# Designing a minibinder for a halobacterial response regulator

The target is a response regulator from Halobacteria, or possibly one domain of it.

Target sequence: MSSGDLFVIDDNPGDIRFIEEAFSVSELSLTIHTVNTQDEALDLIHQRNEHEDTPRPDVALLDWRLSQTTGKEILDAAKSVTPPLPVVVMSSSKPQVQSENAPISWADQIIEKPTDPEMYVELLRPYLTAQ

Starting binder: MRRYRFSPEFLELAAREDPDLERRVEAVLADFERRLRARPGLSLEEKRREALRVIGSFRRRRGGSREAADLALDVLFTEMKRIVRQ

Predicted starting complex, target first:
Amino acid sequence: MSSGDLFVIDDNPGDIRFIEEAFSVSELSLTIHTVNTQDEALDLIHQRNEHEDTPRPDVALLDWRLSQTTGKEILDAAKSVTPPLPVVVMSSSKPQVQSENAPISWADQIIEKPTDPEMYVELLRPYLTAQ
Amino acid sequence: MRRYRFSPEFLELAAREDPDLERRVEAVLADFERRLRARPGLSLEEKRREALRVIGSFRRRRGGSREAADLALDVLFTEMKRIVRQ
């Protein structure tokens, strides 16, 4: 049975757990791949090291602030591969994601982190069911 | 006796960083149980969705220490999972 592959790039265990639970109570069948660091995210996107055999994700959900860095390099990498990996960027404050001075405008969507679990499902559904 | 199982790690950190956190978490769990009792016809999946909405609302209101908030979420997930299966 066909299922989607969601790539979650976030270093907050509570956010990851919330996202996982939101999809577990949904009707969508998917595999969630989580990474906590920029280096691991880049390895997964480029299918390097321990991720050489990781299935290609259908969409990435990217926390713009990873510990002490932004998601800029991750977003750049996702858009440089062929075919480009769709990216939904999330942040704690939507207006503070700077689209003017960075390639953040290349994200497929920019959202504020939802408190309603159904919002994760509805926002990502088009990417996970397009097949 | 004890209504909810709080991990020692959570209790210690809450007492150190946010003395009211334990009480707030307990209140959230008690309110969740009251909501479920008010709606006895909910399916297991509907109860799980309600639990997630409550957790989501708790996440939005918190300030203070990230570590304490993360442990509070862990307690909420664990205890609500137990509650919905009773």
């Amino acid at each position: 049975m066909s299922s989607g592959d969601l790539f979650v790039i976030d270093d907050n265990p509570g956010d990851i757990r919330f996202i996982e639970e939101a999809f577990s109570v949904s009707e969508l069948s998917l595999t969630i791949h989580t990474v906590n660091t920029q280096d691991e995210a880049l390895d997964l996107i480029h299918q390097r090291n321990e991720h050489e055999d990781t299935p290609r994700p259908d969409v990435a959900l990217l926390d713009w602030r990873l510990s002490q860095t932004t998601g800029k390099e991750i977003l750049d990498a996702a858009k440089s591969v062929t075919p480009p990996l769709p990216v939904v960027v999330m942040s704690s404050s939507k207006p503070q994601v700077q689209s003017e001075n960075a390639p953040i405008s290349w994200a497929d969507q920019i959202i504020e982190k939802p408190t309603d679990p159904e919002m994760y499902v509805e926002l990502l559904r088009p990417y996970l069911t397009a097949q | 006796m004890r209504r909810y199982r709080f991990s020692p790690e959570f209790l210690e950190l809450a007492a150190r960083e946010d003395p009211d956190l334990e009480r707030r978490v307990e209140a959230v769990l008690a309110d969740f149980e009251r909501r479920l009792r008010a709606r006895p016809g909910l399916s297991l999946e509907e109860k799980r969705r309600e639990a997630l909405r409550v957790i989501g609302s708790f996440r939005r209101r918190r300030g203070g220490s990230r570590e304490a908030a993360d442990l509070a979420l862990d307690v909420l997930f664990t205890e609500m999972k137990r509650i919905v299966r009773q």

All structures and outcomes here come from a computer model, so real binding may differ from what is predicted.

## Around the target's Gly14 and Phe18

The first mutant, Leu73Asn, is more likely to bind than the starting design, by the model. Position 73, on the binder's fourth helix, only grazes the target's Gly14 with either side chain. Nearby, the binder's Arg59 shifts its packing from the target's Phe18 to Gly14, though these small changes do not clearly explain the gain. This mutant becomes the reference, the best design so far and the base for new edits.

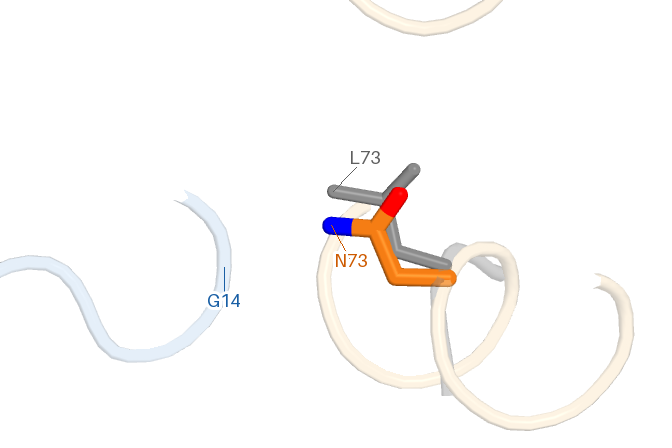
Leu73Asn beside the target's Gly14, with the old side chain in gray, the new one in orange and target residues in blue. In every panel, a dashed line is a polar contact in that particular model; a bond that most other predictions lack is treated as absent in the text.

Glu45Phe + Arg59Tyr + Phe77Asp is predicted to be very harmful, and the model cannot place the binder with confidence. In the reference, Glu45 brushes the target's Val25, Arg59 hydrogen-bonds to its Gly14 backbone and pairs with its Asp15, and Phe77 rests against its Arg17, Phe18 and Glu21. An aspartate facing Phe18 and Glu21 seems a poor match, but the edits cannot be judged separately.

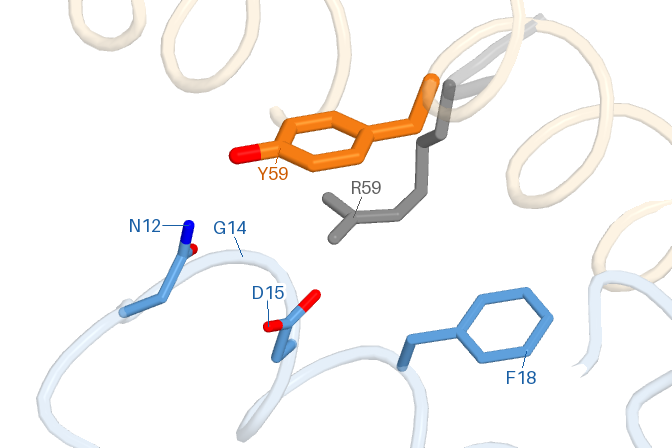
Arg59Tyr, overlaid on the earlier design's pose, with the target's Asn12, Gly14, Asp15 and Phe18.

Arg59His + Arg66Asp + Phe77Asn also has a strongly negative predicted effect, with no reliable binding position. Besides changing residues 59 and 77 again, it replaces the binder's Arg66, which donates a hydrogen bond to the backbone of the target's Asp11. Aspartate cannot supply that bond and could be repelled by Asp11, one of several possible causes.

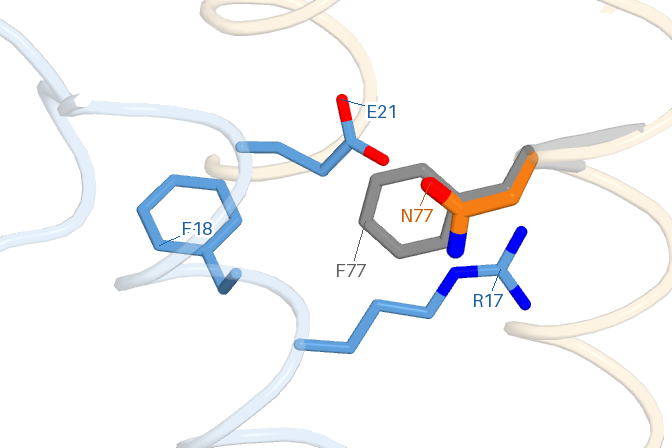
Phe77Asn, overlaid on the earlier design's pose, with the target's Arg17, Phe18 and Glu21.

## Along the binder's third and fourth helices

Arg49Tyr + Arg53Thr + Arg60Thr is much less likely to bind, by the model, which finds no convincing arrangement for the pair. All three arginines sit on the binder's third helix. Arg49 hydrogen-bonds to the backbone of the target's Val25, Arg53 forms salt bridges with its Asp116 and Glu118, and Arg60 lies against its Thr115. Removing so much positive charge opposite an acidic surface is a plausible explanation.

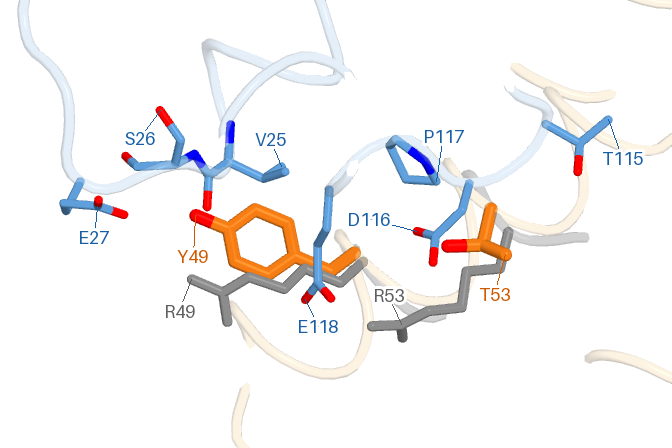
Arg49Tyr and Arg53Thr, overlaid on the earlier design's pose, with target residues including Val25, Asp116, Pro117 and Glu118.

Phe77Trp is predicted to be harmful. The tryptophan, on the fourth helix, still packs against the target's Arg17 and Glu21 but no longer against Phe18. Its double ring may be too bulky to settle where phenylalanine does.

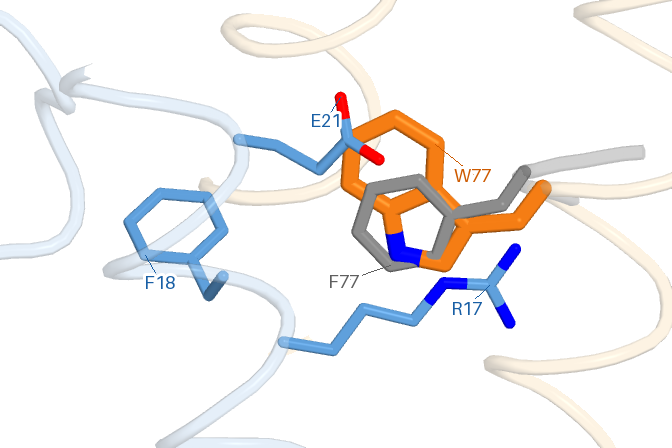
Phe77Trp with the target's Arg17, Phe18 and Glu21.

For Arg59Ser, the predicted effect is negative. Arginine reaches from the third helix to the target's Gly14 and Asp15, whereas serine makes no lasting contact. It is probably too short to span the gap.

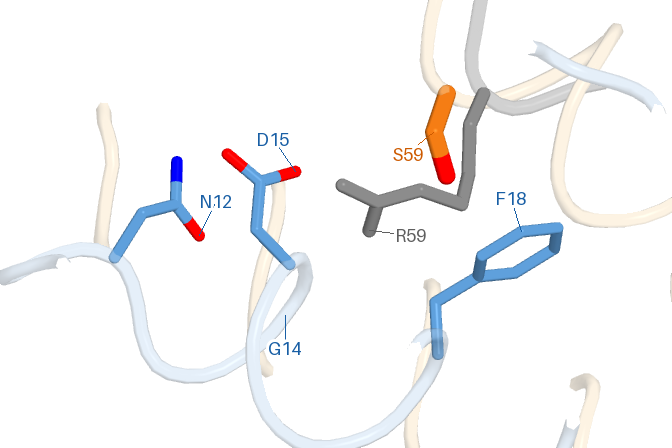
Arg59Ser with the target's Asn12, Gly14, Asp15 and Phe18.

Arg59Met is much more likely to bind, by the model. Methionine gives up the hydrogen bond and salt bridge, and instead packs against the target's Gly14, Asp15 and Phe18. Glycine has no side chain, so a flexible, nonpolar neighbor can lie close to the helix there, which may be worth more than an exposed charge pair.

Elsewhere on the binder, Arg49 now touches the target's Glu118 and Arg60 pairs with its Glu112, while Leu52 loses contact with its Val25. This mutant is the new reference.

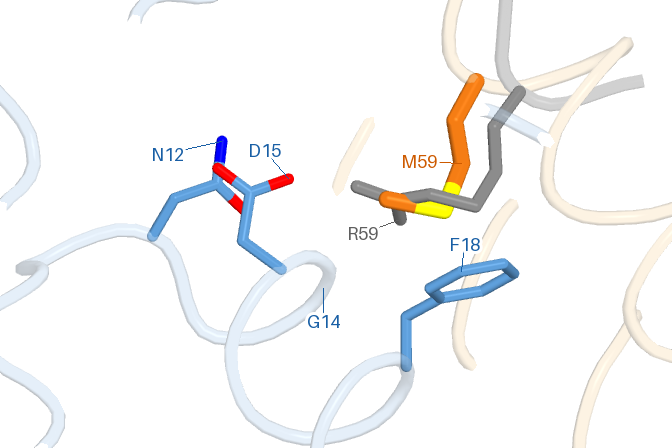
Arg59Met with the target's Asn12, Gly14, Asp15 and Phe18.

Leu52Val has a large negative predicted effect and leaves the model unsure where the binder sits. Leucine extends from the third helix to the target's Phe18, Glu21 and Pro117, in the middle of the interface. Valine is shorter and branches next to the backbone, so it probably cannot fill this space in the same way.

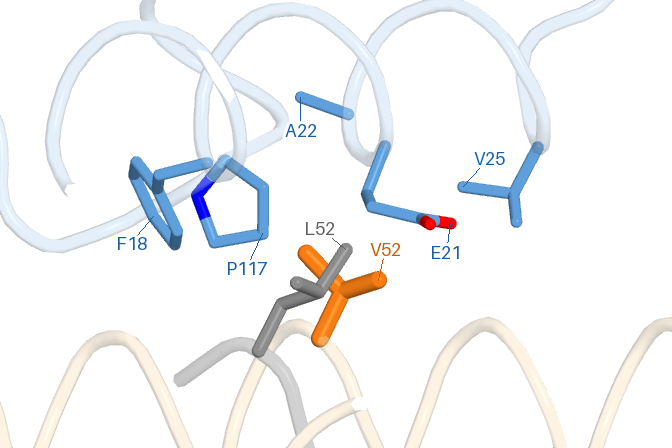
Leu52Val with the target's Phe18, Glu21, Ala22, Val25 and Pro117.

Arg60Glu is predicted to be very harmful. Glutamate still packs against the target's Thr115, and the binder's Leu52 regains the target's Val25, but the salt bridge to Glu112 is gone. Reversing the charge likely turns attraction to this acidic region into repulsion.

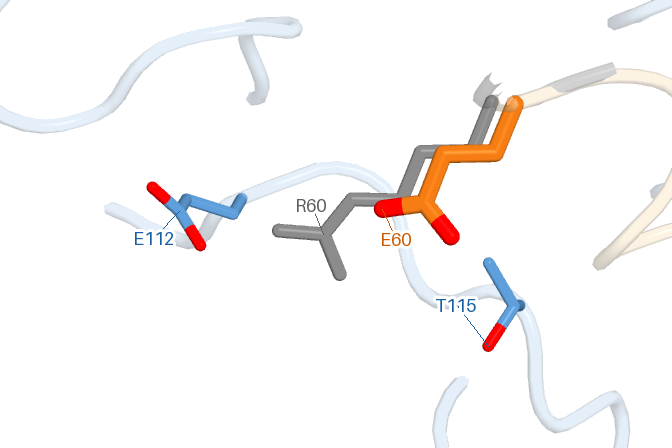
Arg60Glu with the target's Glu112 and Thr115.

Met59Phe makes the design far less likely to bind, by the model. The ring keeps none of methionine's steady packing on the target's Gly14, Asp15 and Phe18, and the neighboring binder residue, Arg60, loses its salt bridge to Glu112. Being hydrophobic is apparently not enough here, and a rigid ring may be unable to follow the surface.

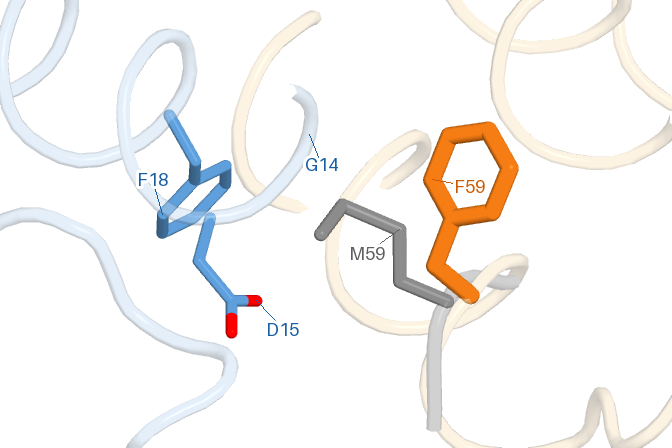
Met59Phe with the target's Gly14, Asp15 and Phe18.

Phe77Tyr is predicted to be harmless but no improvement, so the reference keeps phenylalanine. Tyrosine holds on to the target's Arg17 and Glu21 and loses Phe18, while the binder's Leu52 picks up the target's Val25. Tryptophan loses the same Phe18 contact, which suggests that its penalty owes more to size or shape than to that loss alone.

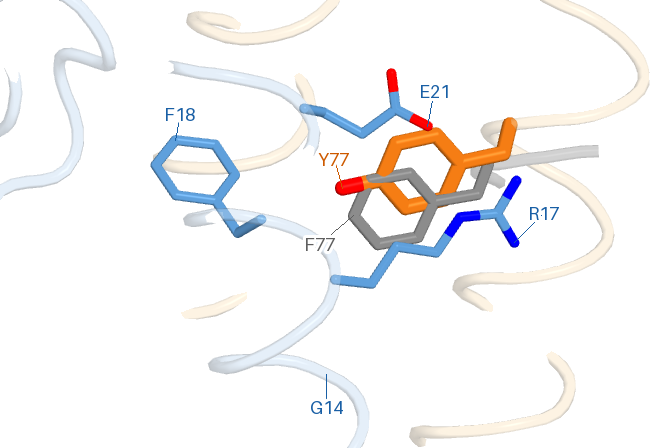
Phe77Tyr with the target's Gly14, Arg17, Phe18 and Glu21.

The predicted effect of Arg48Tyr + Met59Ile + Arg60Lys is strongly negative. The binder's Arg48 forms a salt bridge with the target's Glu21 and a hydrogen bond with Ser24. Tyrosine keeps the packing on Val25 and hydrogen-bonds to Glu21, but offers no charge and misses Ser24. Isoleucine at 59 reaches only the target's Phe18, whereas lysine at 60 preserves arginine's contacts.

The binder's Leu52 also trades the target's Phe18 for Val25, and its Lys81 pairs with Glu21 while coming close to the like-charged Arg17. With so much shifting, no single edit can be blamed.

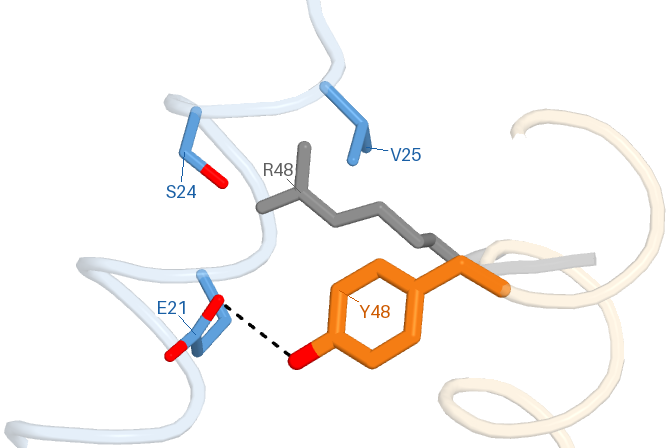
Arg48Tyr with the target's Glu21, Ser24 and Val25.

## Near the target's Pro13 and Val25

Asp70Glu is predicted to make essentially no difference and is not kept. Both side chains, on the binder's fourth helix, rest against the target's Pro13. The extra carbon preserves the charge and finds no new partner.

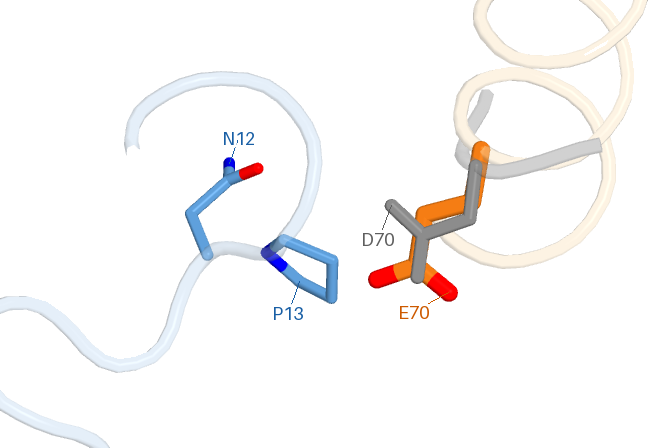
Asp70Glu with the target's Asn12 and Pro13.

Glu45Arg + Asp70Asn + Asp74Met is predicted to be helpful. Where glutamate only skims the target's Val25, Arg45 packs against it and hydrogen-bonds to the backbone of Val25 and Ser26. Arginine suits such a spot, since backbone carbonyls near the end of a helix are often free to accept hydrogen bonds. Asn70 stays on the target's Pro13.

The binder's Asp74 pairs with the target's Arg17 in the starting design but has no steady partner by now, and methionine there lightly touches Pro13, Gly14 and Arg17. Each edit also removes a negative charge facing an acidic target, so credit cannot go to one alone. All three enter the reference.

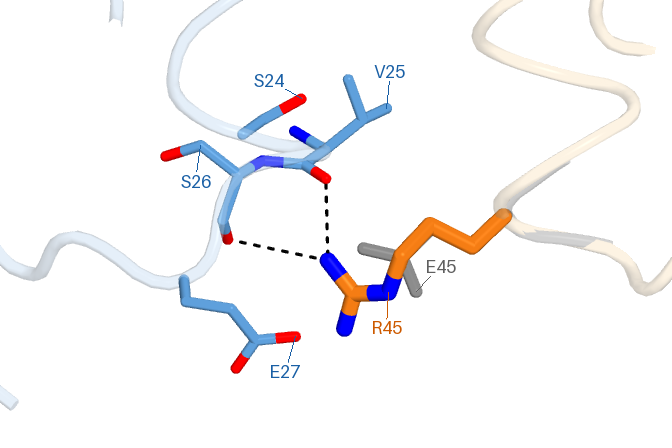
Glu45Arg with the target's Ser24, Val25, Ser26 and Glu27.

## Around the target's Pro117

Arg53Tyr is far less likely to bind, by the model. Tyrosine packs against the target's Pro117 and Glu118 and hydrogen-bonds to Glu118, but the salt bridges to Asp116 and Glu118 disappear. Nearby packing rearranges too, with the binder's Met59 leaving the target's Gly14 and touching Thr115. A neutral hydroxyl seems a poor substitute for a positive charge between these acids.

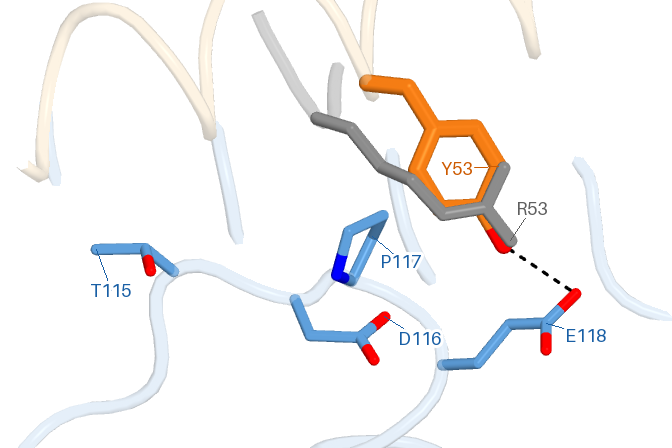
Arg53Tyr with the target's Thr115, Asp116, Pro117 and Glu118.

Even the conservative Leu52Ile is predicted to be very harmful. Isoleucine keeps the target's Phe18, Glu21 and Pro117 and adds Val25, while the binder's Arg49 and Asn70 lose their packing on Glu118 and Pro13, respectively. These contacts hardly explain so large a drop. Like valine, isoleucine branches next to the backbone, which may suit this helical position poorly.

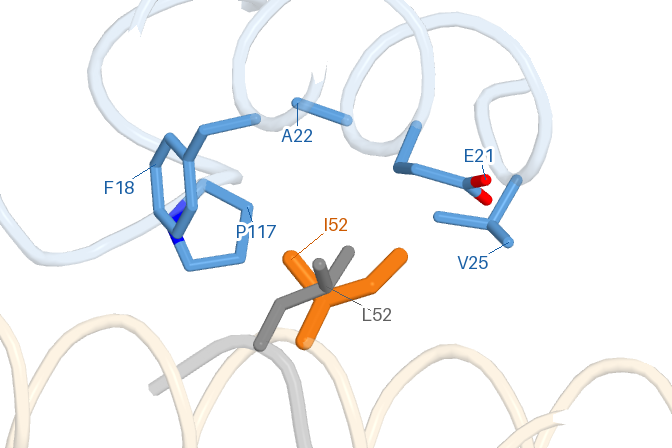
Leu52Ile with the target's Phe18, Glu21, Ala22, Val25 and Pro117.

Leu52Glu + Arg53Glu + Asn70Leu has a strongly negative predicted effect, and no dependable complex emerges. One glutamate replaces the leucine packed against the target's Phe18 and Pro117, and the other replaces the arginine paired with its Asp116 and Glu118. Either could be disruptive, so this says little about leucine beside the target's Pro13.

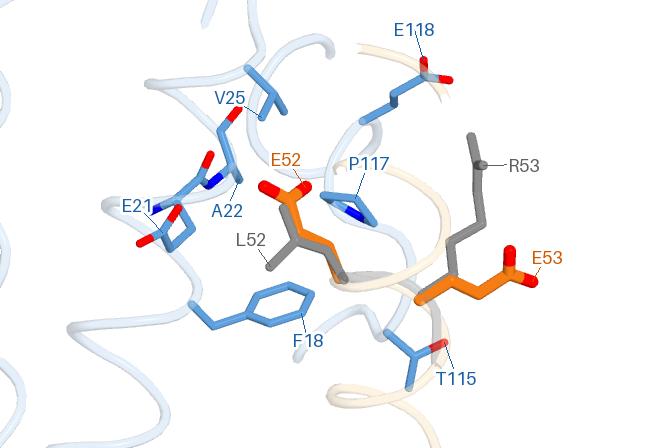
Leu52Glu and Arg53Glu, overlaid on the earlier design's pose, with target residues including Phe18, Glu21, Pro117 and Glu118.

## The edges of the interface

Glu26Ala + Ser57Glu + Asn70His is much less likely to bind, by the model. Position 26, on the binder's second helix, has no steady target contact in either form. Position 57 still grazes the target's Thr115, and position 70 still rests on its Pro13. The contacts leave the loss unexplained, although Glu57 does bring a negative charge toward an acidic loop.

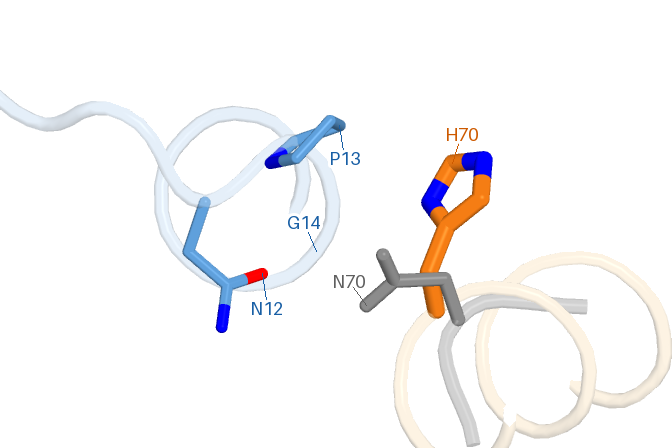
Asn70His with the target's Asn12, Pro13 and Gly14.

Arg45Asn + Arg49Asn + Asn73Gln is predicted to be very harmful, leaving the binder's placement uncertain. In the reference, both arginines pack against the target's Val25 and bond to its backbone, and Arg49 also pairs with Glu118. Asparagine lacks their reach and charge. That seems a likelier cause than the edit at 73, which only skims the target's Gly14, but this mutant does not separate them.

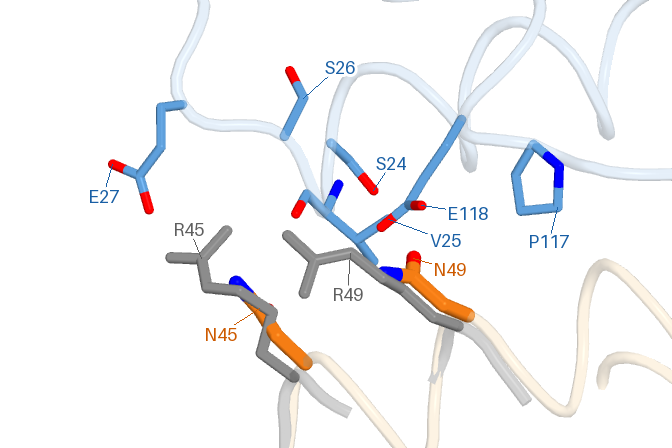
Arg45Asn and Arg49Asn, overlaid on the earlier design's pose, with target residues including Val25, Ser26 and Glu118.

## The whole interface

The best design carries Glu45Arg + Arg59Met + Asp70Asn + Leu73Asn + Asp74Met. By the model, it is far more likely to bind than the starting design, and its interface is predicted with confidence.

Final binder: MRRYRFSPEFLELAAREDPDLERRVEAVLADFERRLRARPGLSLREKRREALRVIGSFMRRRGGSREAANLANMVLFTEMKRIVRQ

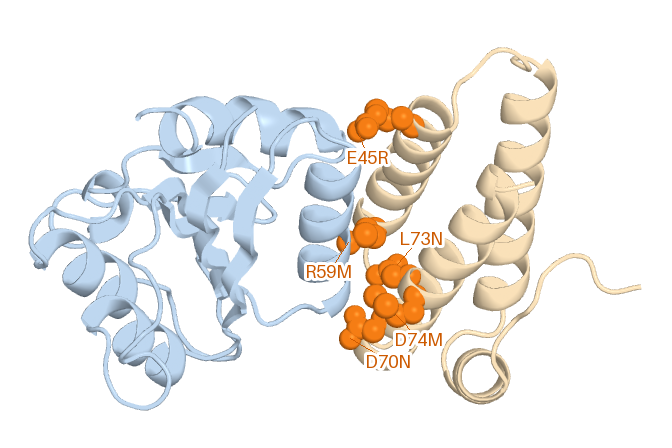
The final complex, with the target in pale blue, the binder in pale orange and side chains that differ from the start as orange spheres.

The predictions favor a closely fitted nonpolar center around the target's Phe18. Binder position 52 needs leucine against Phe18, Glu21 and Pro117. Position 77 takes phenylalanine or tyrosine beside the target's Arg17 and Glu21. Position 59 does best with slender, flexible methionine, which in the final design packs on the target's Gly14.

Around that center, the model favors long, positive side chains. The clearest cases are the binder's Arg53, facing the target's Asp116 and Glu118, and Arg60, beside its Thr115. Binder arginines 45, 48 and 49 surround the target's Val25, and Arg66 holds its Asp11, though these four are edited only in combinations. Neutral residues at binder positions 70, 73 and 74 complete the edge near the target's Pro13 and Gly14.

The predictions argue against valine or isoleucine at binder position 52, serine or phenylalanine at 59, and tryptophan at 77. They also discourage giving up the positive charge at 53 or reversing it at 60, where the binder faces the target's acidic residues.